# Editing a minibinder against the CRISPR protein Cas6

The target is the type I-E CRISPR-associated protein Cas6/Cse3/CasE from *Acidithiobacillus caldus*.

Target sequence: MKILDGEALHRKAWDIWSGKDSVDDRDFLFAPYGESIVFRSRSEPLPDTHEVWRMRSLLAPVMRREHRERVVKPREFRGWLASLLERHGWVLRSIEQVEPMEMTIRHGRRLTVVDTVFTAQVVDRENADRSYRSGIGRYKAFGCGMLIPQG

Starting minibinder sequence: LPNDFMFPLNFDKGAPLTYYKKDGKLYIEYAGFNIVLPEKKGEHVLKYIKRELKKAKKREDSDEDEDEN

Predicted starting complex, target first:
Amino acid sequence: MKILDGEALHRKAWDIWSGKDSVDDRDFLFAPYGESIVFRSRSEPLPDTHEVWRMRSLLAPVMRREHRERVVKPREFRGWLASLLERHGWVLRSIEQVEPMEMTIRHGRRLTVVDTVFTAQVVDRENADRSYRSGIGRYKAFGCGMLIPQG
Amino acid sequence: LPNDFMFPLNFDKGAPLTYYKKDGKLYIEYAGFNIVLPEKKGEHVLKYIKRELKKAKKREDSDEDEDEN
Repeated sequence: MKILDGEALHRKAWDIWSGKDSVDDRDFLFAPYGESIVFRSRSEPLPDTHEVWRMRSLLAPVMRREHRERVVKPREFRGWLASLLERHGWVLRSIEQVEPMEMTIRHGRRLTVVDTVFTAQVVDRENADRSYRSGIGRYKAFGCGMLIPQG
Repeated sequence: LPNDFMFPLNFDKGAPLTYYKKDGKLYIEYAGFNIVLPEKKGEHVLKYIKRELKKAKKREDSDEDEDEN
């Protein structure tokens, strides 16, 4: 099982993008991507070239239940992703790949994360654009939730 | 697609680095990746690359063994 060091990834991304003159608010997205980190400035809009997008995203599949965070079960994942995307102006068309792994974050806490390849259709351009710029879901500070077009 | 850029997680001291400025932007080519950023932001990224290359050179000078079989 692959384990990501989320704290190290966070520090490296911030060092690369912001340097020692960093501001408090993050103005970029990042994600681990193979042997690389991919970056996007928050000012970069979703291109208006496609309605249907094949995407990759590292996602933290969590939900709030009874004032607690719970990991989404595998059989719940499609419904969870569909709901998340719909809140951001996308309709989930299909899921091509789900690769589960773990990520360590603050104080050694471990997260379940999934490297997901899926196809989604834009149905609310303004919300979809906002999600492209800002990411979806939780733990964006550790490289989760960036929507990365796959071609 | 067009304005995402990729940066290596593990620094490759042997990868070529070239850069130039044009029209208020800094163009950086490193390890096969092309990075185009506004000049100030690009300078931060370039300084990071140069710093990591310097670290890798110091490590190489301290303990690399080139004995051949």

All structures and binding outcomes described here are computed predictions, not measurements.

## Round 1: F5Y

If the binder takes on F5Y, its engagement with the target is predicted to suffer. Phe5, in the binder's first strand, lies against target Trp17 and Phe39 and pairs with the Phe39 backbone. Tyrosine keeps the backbone hydrogen bond and the Trp17 contact but loses the packing with Phe39, suggesting that a hydroxyl fits poorly in this aromatic patch. Phe5 stays.

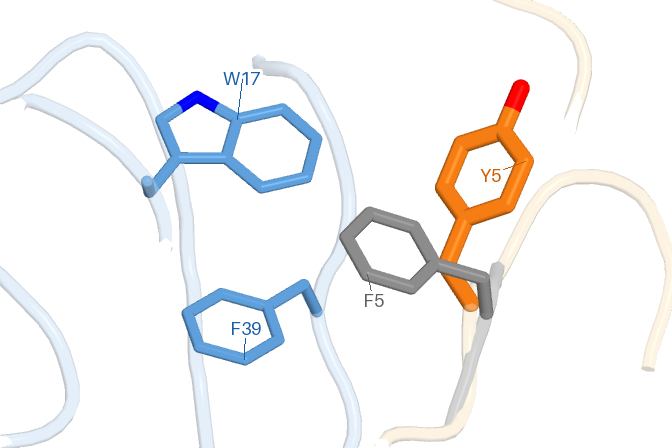
F5Y beside target Trp17 and Phe39, with the old side chain in gray, the new one in orange and target residues in blue. Only one of the repeated predictions is pictured each time, with dashes for its possible hydrogen bonds; the text goes by what most predictions agree on, which may be fewer bonds.

## Round 2: K41R/H44K

With K41R/H44K, predicted binding improves. Both positions lie in the binder's helix. Arg41, like the lysine before it, rests on target Trp17 and hydrogen-bonds to its backbone, but it also forms a salt bridge with target Asp27. Lys44 settles against target Ser18, which histidine only grazed. Either gain could contribute, and both edits are carried forward.

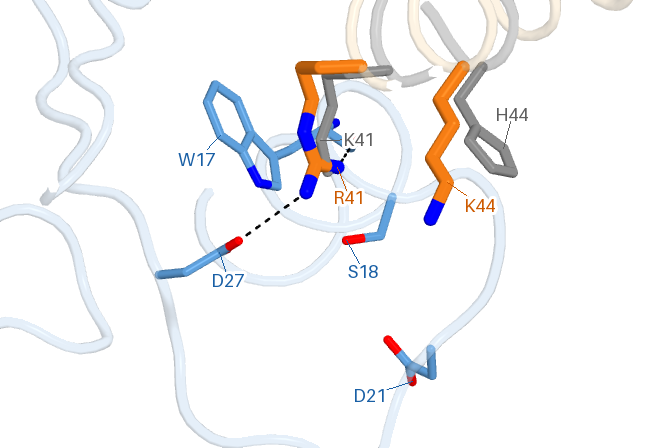
K41R/H44K with target Trp17, Ser18, Asp21 and Asp27.

## Round 3: L9D/P38D

If we introduce L9D/P38D, we can expect much looser binding. In the loop after the first strand, Asp9 keeps leucine's backbone hydrogen bonds and adds a salt bridge to target Lys12. However, it loses packing against target Glu35, and binder Met6 loses contact with target Ser36. The bridge may not repay the cost of partly burying a charge. Binder position 38 has no stable target contact either way, though replacing its proline could affect the fold. Neither edit is kept.

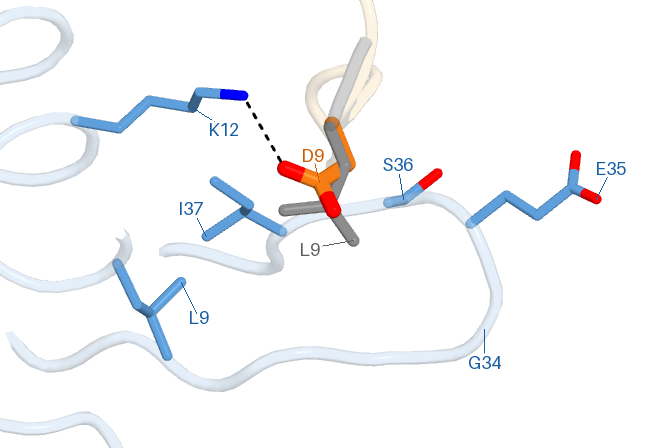
Binder edit L9D with target Lys12, Glu35, Ser36 and Ile37.

## Round 4: D4N/F7Y/L9K

With D4N/F7Y/L9K, the binder is predicted to rank far below the best design so far. The variant cannot be placed reliably on the target, so only the old contacts offer clues. The edits neutralize the partner of target Arg40, add a hydroxyl to the ring lying against target Ile16 and Phe39, and put a charge where leucine met target Ile37. Any of these could be responsible, and all are dropped.

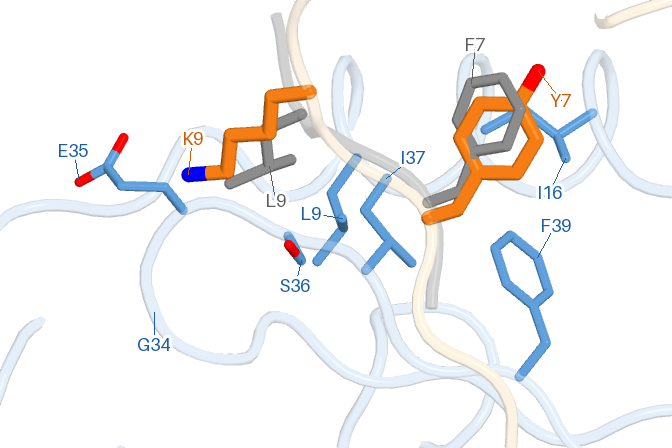
F7Y and L9K near target Ile16, Glu35, Ser36, Ile37 and Phe39.

## Round 5: K44H/V45I

K44H/V45I seems to hurt predicted binding. His44 trades lysine's contact with target Ser18 for a hydrogen bond to the target Trp17 backbone. Next to it in the helix, the larger Ile45 reaches target Ile16, which valine hardly met. These gains apparently fail to make up for the lysine, although the isoleucine could carry its own cost. Lys44 and Val45 remain.

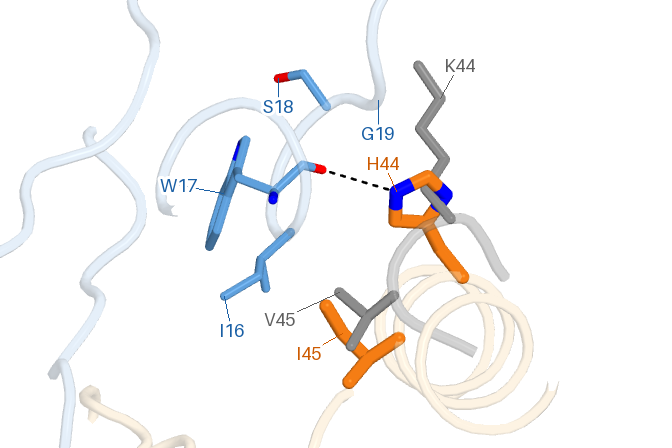
K44H/V45I beside target Ile16, Trp17, Ser18 and Gly19.

## Round 6: K44E

The K44E variant shows much poorer predicted binding. Where lysine leaned on target Ser18, glutamate only skims the stretch from Ile16 to Gly19. This part of the target carries several aspartates, including Asp21 and Asp24, so charge repulsion is a plausible cause. The binder keeps Lys44.

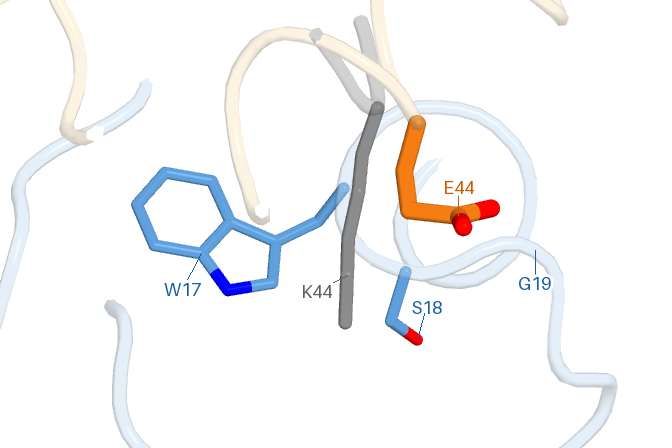
K44E beside target Trp17, Ser18 and Gly19.

## Round 7: F33Y

If the binder takes on F33Y, its engagement with the target is expected to strengthen. Phe33, in the binder's fourth strand, scarcely reaches target Ser36, whereas tyrosine sits against it and forms a hydrogen bond. Unlike the hydroxyl tried at position 5, this one finds a polar partner, which probably explains the benefit. The edit is kept, even though binder Arg51 now lies near the like charge of target Lys20.

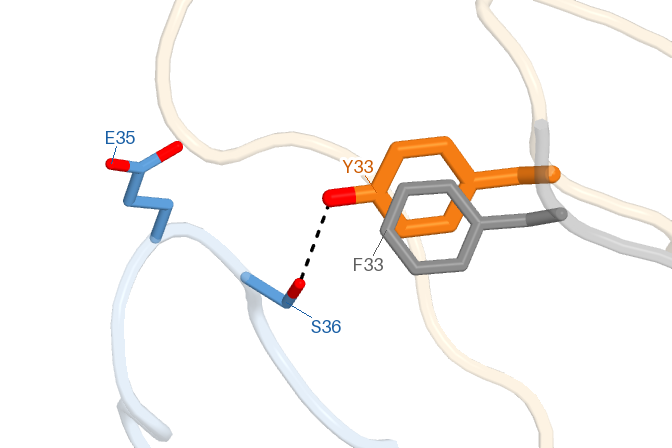
Binder edit F33Y with target Glu35 and Ser36.

## Round 8: Y48S

With Y48S, modelled binding improves. Tyr48 projects from the binder's helix onto target Asp15 and Ile16. Serine still touches Ile16 and hydrogen-bonds to the backbone of both residues. Elsewhere, binder Lys47 and Asn3 gain hydrogen bonds to the backbones of target Gly19 and Pro45, respectively, while the backbone of binder Leu9 loses its bond to target Lys12. A small polar side chain may let the helix seat more closely. Ser48 is carried forward.

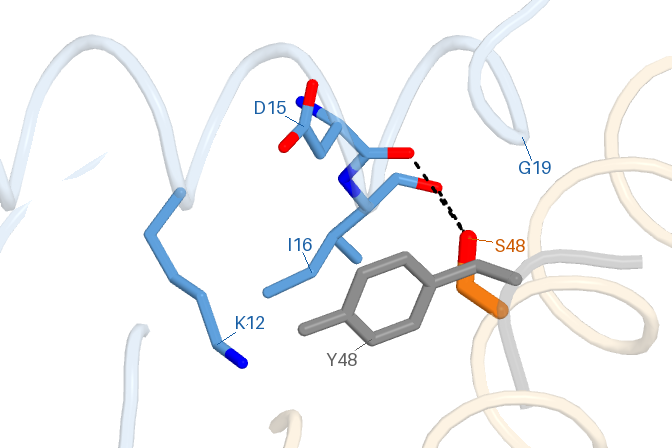
Y48S with target Lys12, Asp15, Ile16 and Gly19.

## Round 9: D4E/K44R/R51K

If we introduce D4E/K44R/R51K, the prediction is looser binding, although every charge is conserved. Glu4 keeps the salt bridge to target Arg40 but leaves Val38, and Arg44 meets target Ser18 as lysine did. Lys51 exchanges arginine's hydrogen bonds to the target Asp15 and Gly19 backbones for a salt bridge with Asp15. Binder Lys47 also loses its hold on target Gly19 and Asp21. Side-chain shape seems to matter as well as charge, but no single edit can be blamed. None is kept.

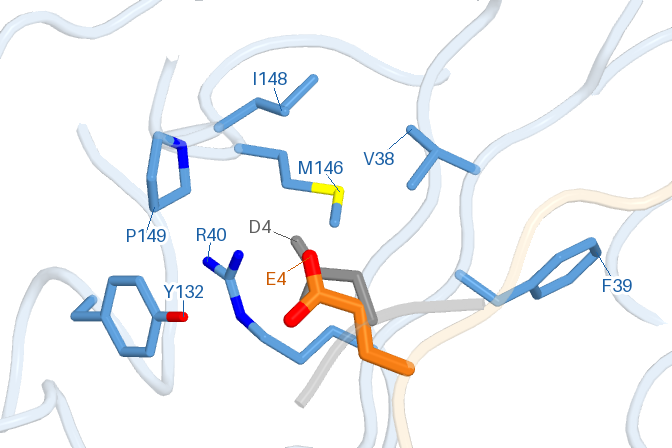
D4E near target Val38, Phe39 and Arg40.

## Round 10: K44H

With K44H, the binder is expected to rank below the best design so far. Histidine only brushes the target around Ser18, and binder Lys47 again parts from target Gly19 and Asp21. A new salt bridge between binder Arg51 and target Asp15 apparently does not compensate. This isolated reversal suggests that lysine contributed to the gain in round 2, and Lys44 stays.

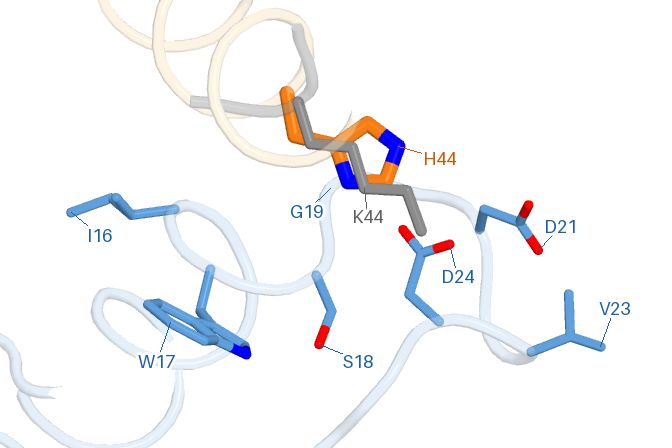
K44H near target Trp17, Ser18, Gly19, Asp21 and Asp24.

## Round 11: D12S/S48Y

D12S/S48Y appears to weaken computed binding. Binder loop position 12 makes no lasting target contact with either side chain. Tyr48 gives up serine's hydrogen bonds to the target Asp15 and Ile16 backbones, and the contacts that binder Asn3 and Lys47 gained in round 8 disappear. That makes tyrosine the likelier cause, though D12S is not tested alone. Both edits are dropped.

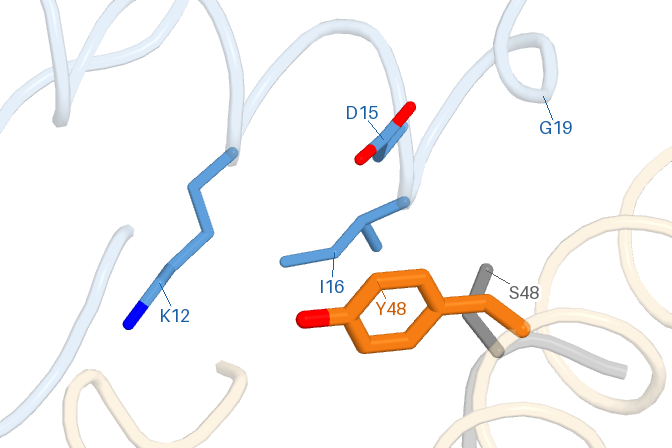
S48Y beside target Lys12, Asp15, Ile16 and Gly19.

## Round 12: L1M/D4S/R41Q

The L1M/D4S/R41Q variant shows better predicted binding. At the binder's N-terminus, leucine touched only target Ile148, while the flexible Met1 spreads across target Tyr33, Val38 and Ile148. Binder Pro2 now meets target Pro149 and hydrogen-bonds through its backbone to target Tyr132. Ser4 replaces aspartate's salt bridge and packing with a hydrogen bond to target Arg40.

In the helix, Gln41 loses the bridge to target Asp27 but keeps arginine's contacts with Trp17 and adds a hydrogen bond to that side chain. Better packing and neutral hydrogen bonds may together outweigh the lost ion pairs. All three edits are carried forward, with their separate contributions unresolved.

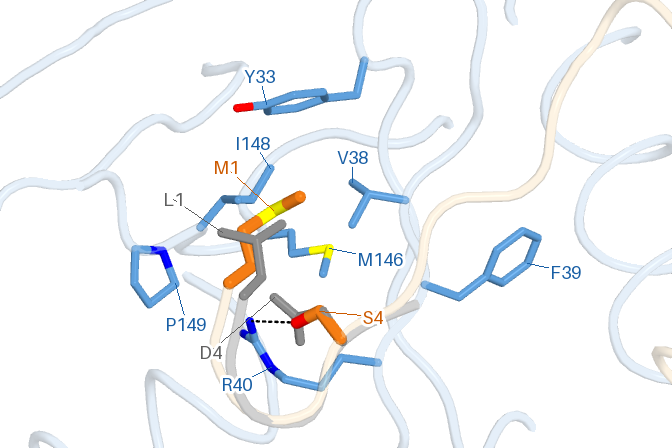
L1M and D4S with target Tyr33, Val38, Arg40, Ile148 and Pro149.

## Round 13: N3Y/M6S/R51E

If the binder takes on N3Y/M6S/R51E, its engagement with the target is predicted to fall sharply. Tyr3 loses asparagine's hydrogen bonds to target Tyr132 and the Pro45 backbone. Ser6 seems too short to cover target Tyr33, Ser36 and Val38 as methionine did, and binder Met1 slips off that patch too. Glu51 loses the bond to the target Asp15 backbone and hardly reaches Lys20, despite their opposite charges. The losses are too widespread to assign to one edit, and none is kept.

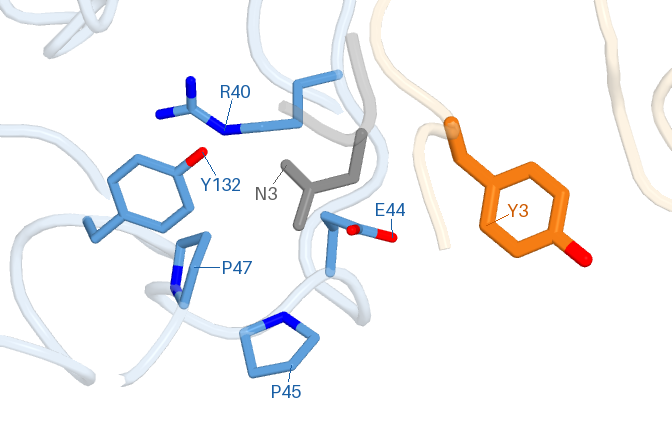
N3Y with target Arg40, Glu44, Pro45, Pro47 and Tyr132.

## Round 14: S4E

With S4E, predicted binding weakens. Glutamate replaces serine's hydrogen bond to target Arg40 with a salt bridge and also touches Val38. However, binder Met1 loses target Tyr33 and Ile148, and binder Pro2 loses target Pro47. The longer side chain appears to gain its contacts at its neighbours' expense. Ser4 remains.

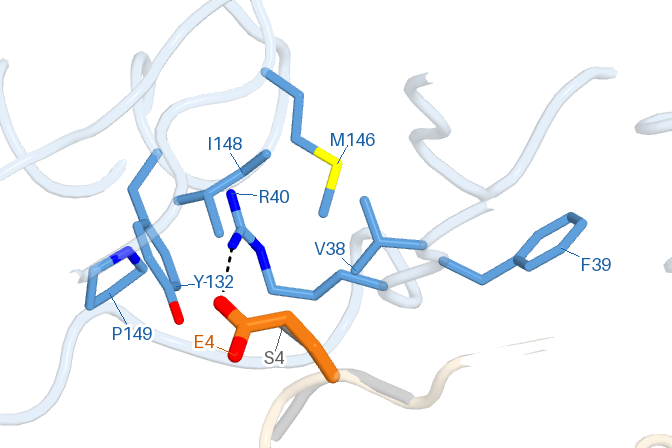
S4E with target Val38, Arg40, Tyr132 and Ile148.

## Round 15: F5H/P8G/E52K

If we introduce F5H/P8G/E52K, we can expect far looser binding. No dependable bound structure emerges, so any explanation rests on the earlier contacts. His5 brings a polar ring to the position that faced target Trp17 and Phe39. Gly8 may loosen the binder's first strand, although the proline made little target contact. Lys52 reverses the charge that paired with target Lys12. All three are discarded.

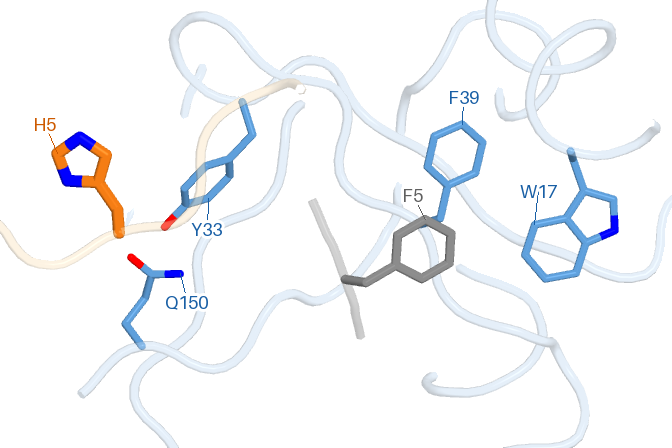
F5H near target Trp17 and Phe39, with the variant laid onto the earlier design's pose.

## Round 16: S48W/R51E

With S48W/R51E, the binder is predicted to rank below the best design so far. Trp48 covers target Asp15, Ile16 and Lys20 but lacks serine's hydrogen bonds to the backbone, and Glu51 loses arginine's bond to the Asp15 backbone. Binder Glu52 switches its salt bridge from target Lys12 to Lys20. Broader contact seems a poor substitute for those hydrogen bonds, though the two edits cannot be separated. Neither is retained.

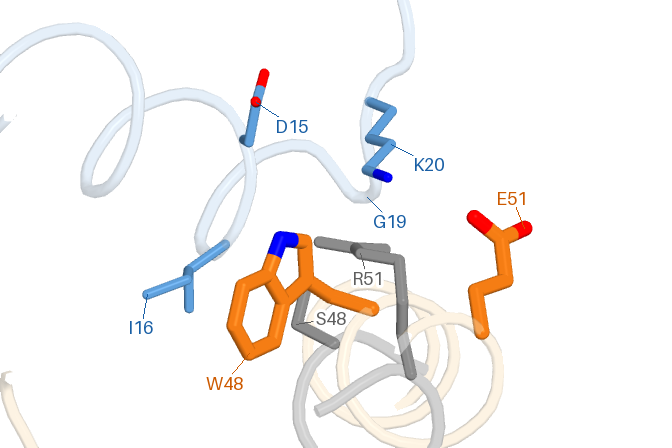
S48W/R51E with target Asp15, Ile16, Gly19 and Lys20.

## Round 17: Q41H

Q41H seems to hurt predicted binding severely. Histidine still lies against target Trp17 and bonds to its backbone, but glutamine's hydrogen bond to the side chain is gone. Binder Lys47 and Glu52 also lose their salt bridges to target Asp21 and Lys12. The local change alone hardly explains so large a drop. Perhaps the stiff ring shifts the helix in a way that flexible lysine, arginine and glutamine do not. Gln41 stays.

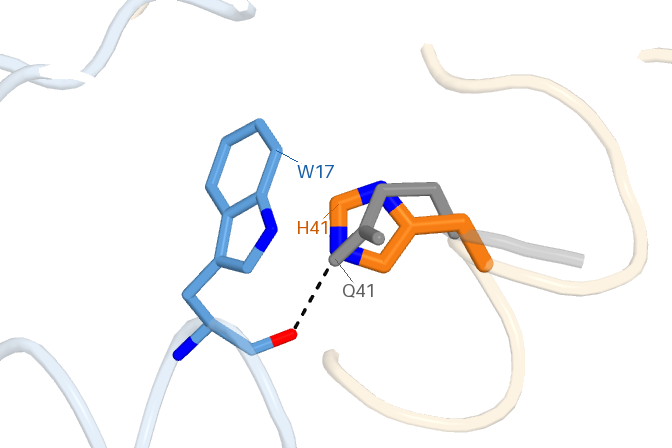
Q41H beside target Trp17.

## Round 18: S48Y

The S48Y variant shows poorer computed binding. Tyrosine again rests on target Asp15 and Ile16 without bonding to their backbones. Despite some contacts gained elsewhere, binder Asn3 loses its hydrogen bonds to target Pro45 and Tyr132, and Ser4 loses its bond to target Arg40. Tested alone, the edit supports the inference that bulk here changes how the whole binder sits. Ser48 is retained.

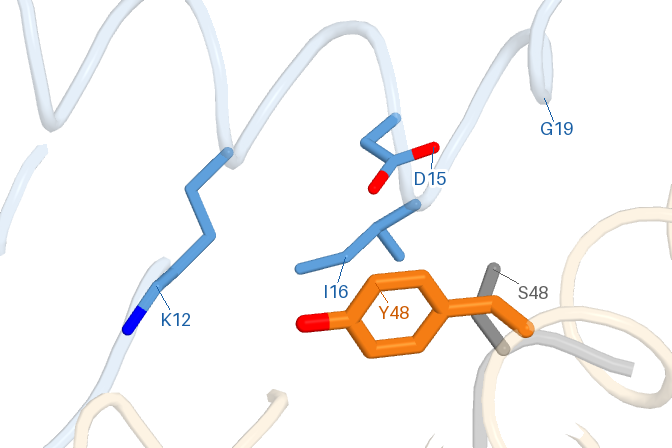
S48Y with target Lys12, Asp15, Ile16 and Gly19.

## The final design: L1M/D4S/F33Y/K41Q/H44K/Y48S

The best design overall comes from round 12. Its predicted binding ranks far above that of the start, and its interface is modelled with confidence.

Final sequence: MPNSFMFPLNFDKGAPLTYYKKDGKLYIEYAGYNIVLPEKQGEKVLKSIKRELKKAKKREDSDEDEDEN

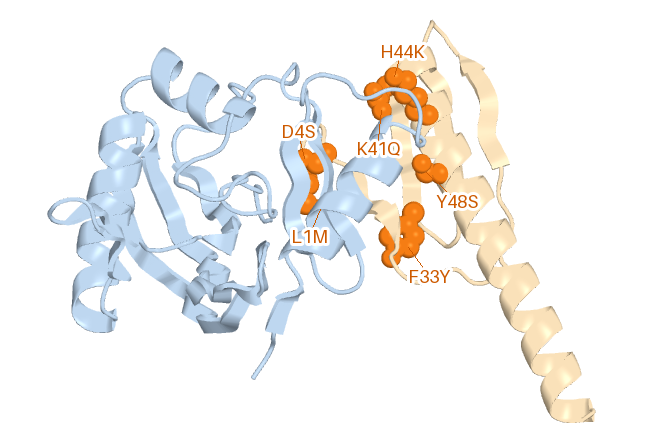
The final complex, with the target in pale blue, the binder in pale orange and side chains that differ from the start as orange spheres.

## What this target wants from a binder

The predictions favor a binder strand and adjoining loop that pair with the target backbone at Glu35, Ile37 and Phe39 and present nonpolar side chains. Binder Phe5 and Phe7 cover the patch formed by target Ile16, Trp17 and Phe39, while binder Met6 and Leu9 lie against target Val38 and Ile37, respectively. Tyrosine at binder position 33 adds a hydrogen bond to target Ser36. At the N-terminus, the favored combination is a flexible, nonpolar Met1, a hydrogen-bonding Asn3 and a small Ser4.

Along the binder's helix, the predictions favor glutamine at 41 for target Trp17, lysine at 44 beside target Ser18, and serine at 48 for the backbone of target Asp15 and Ile16. Binder Lys47 and Glu52 supply salt bridges to target Asp21 and Lys12, and Arg51 bonds to the target Asp15 backbone.

Single edits argue against tyrosine at binder positions 5 and 48, histidine at 41 and 44, and glutamate at 4 and 44. Combined edits also caution against polar replacements at 6, 7 and 9. An added salt bridge or a larger side chain tends to be disfavored when it costs neighbouring residues their packing or hydrogen bonds.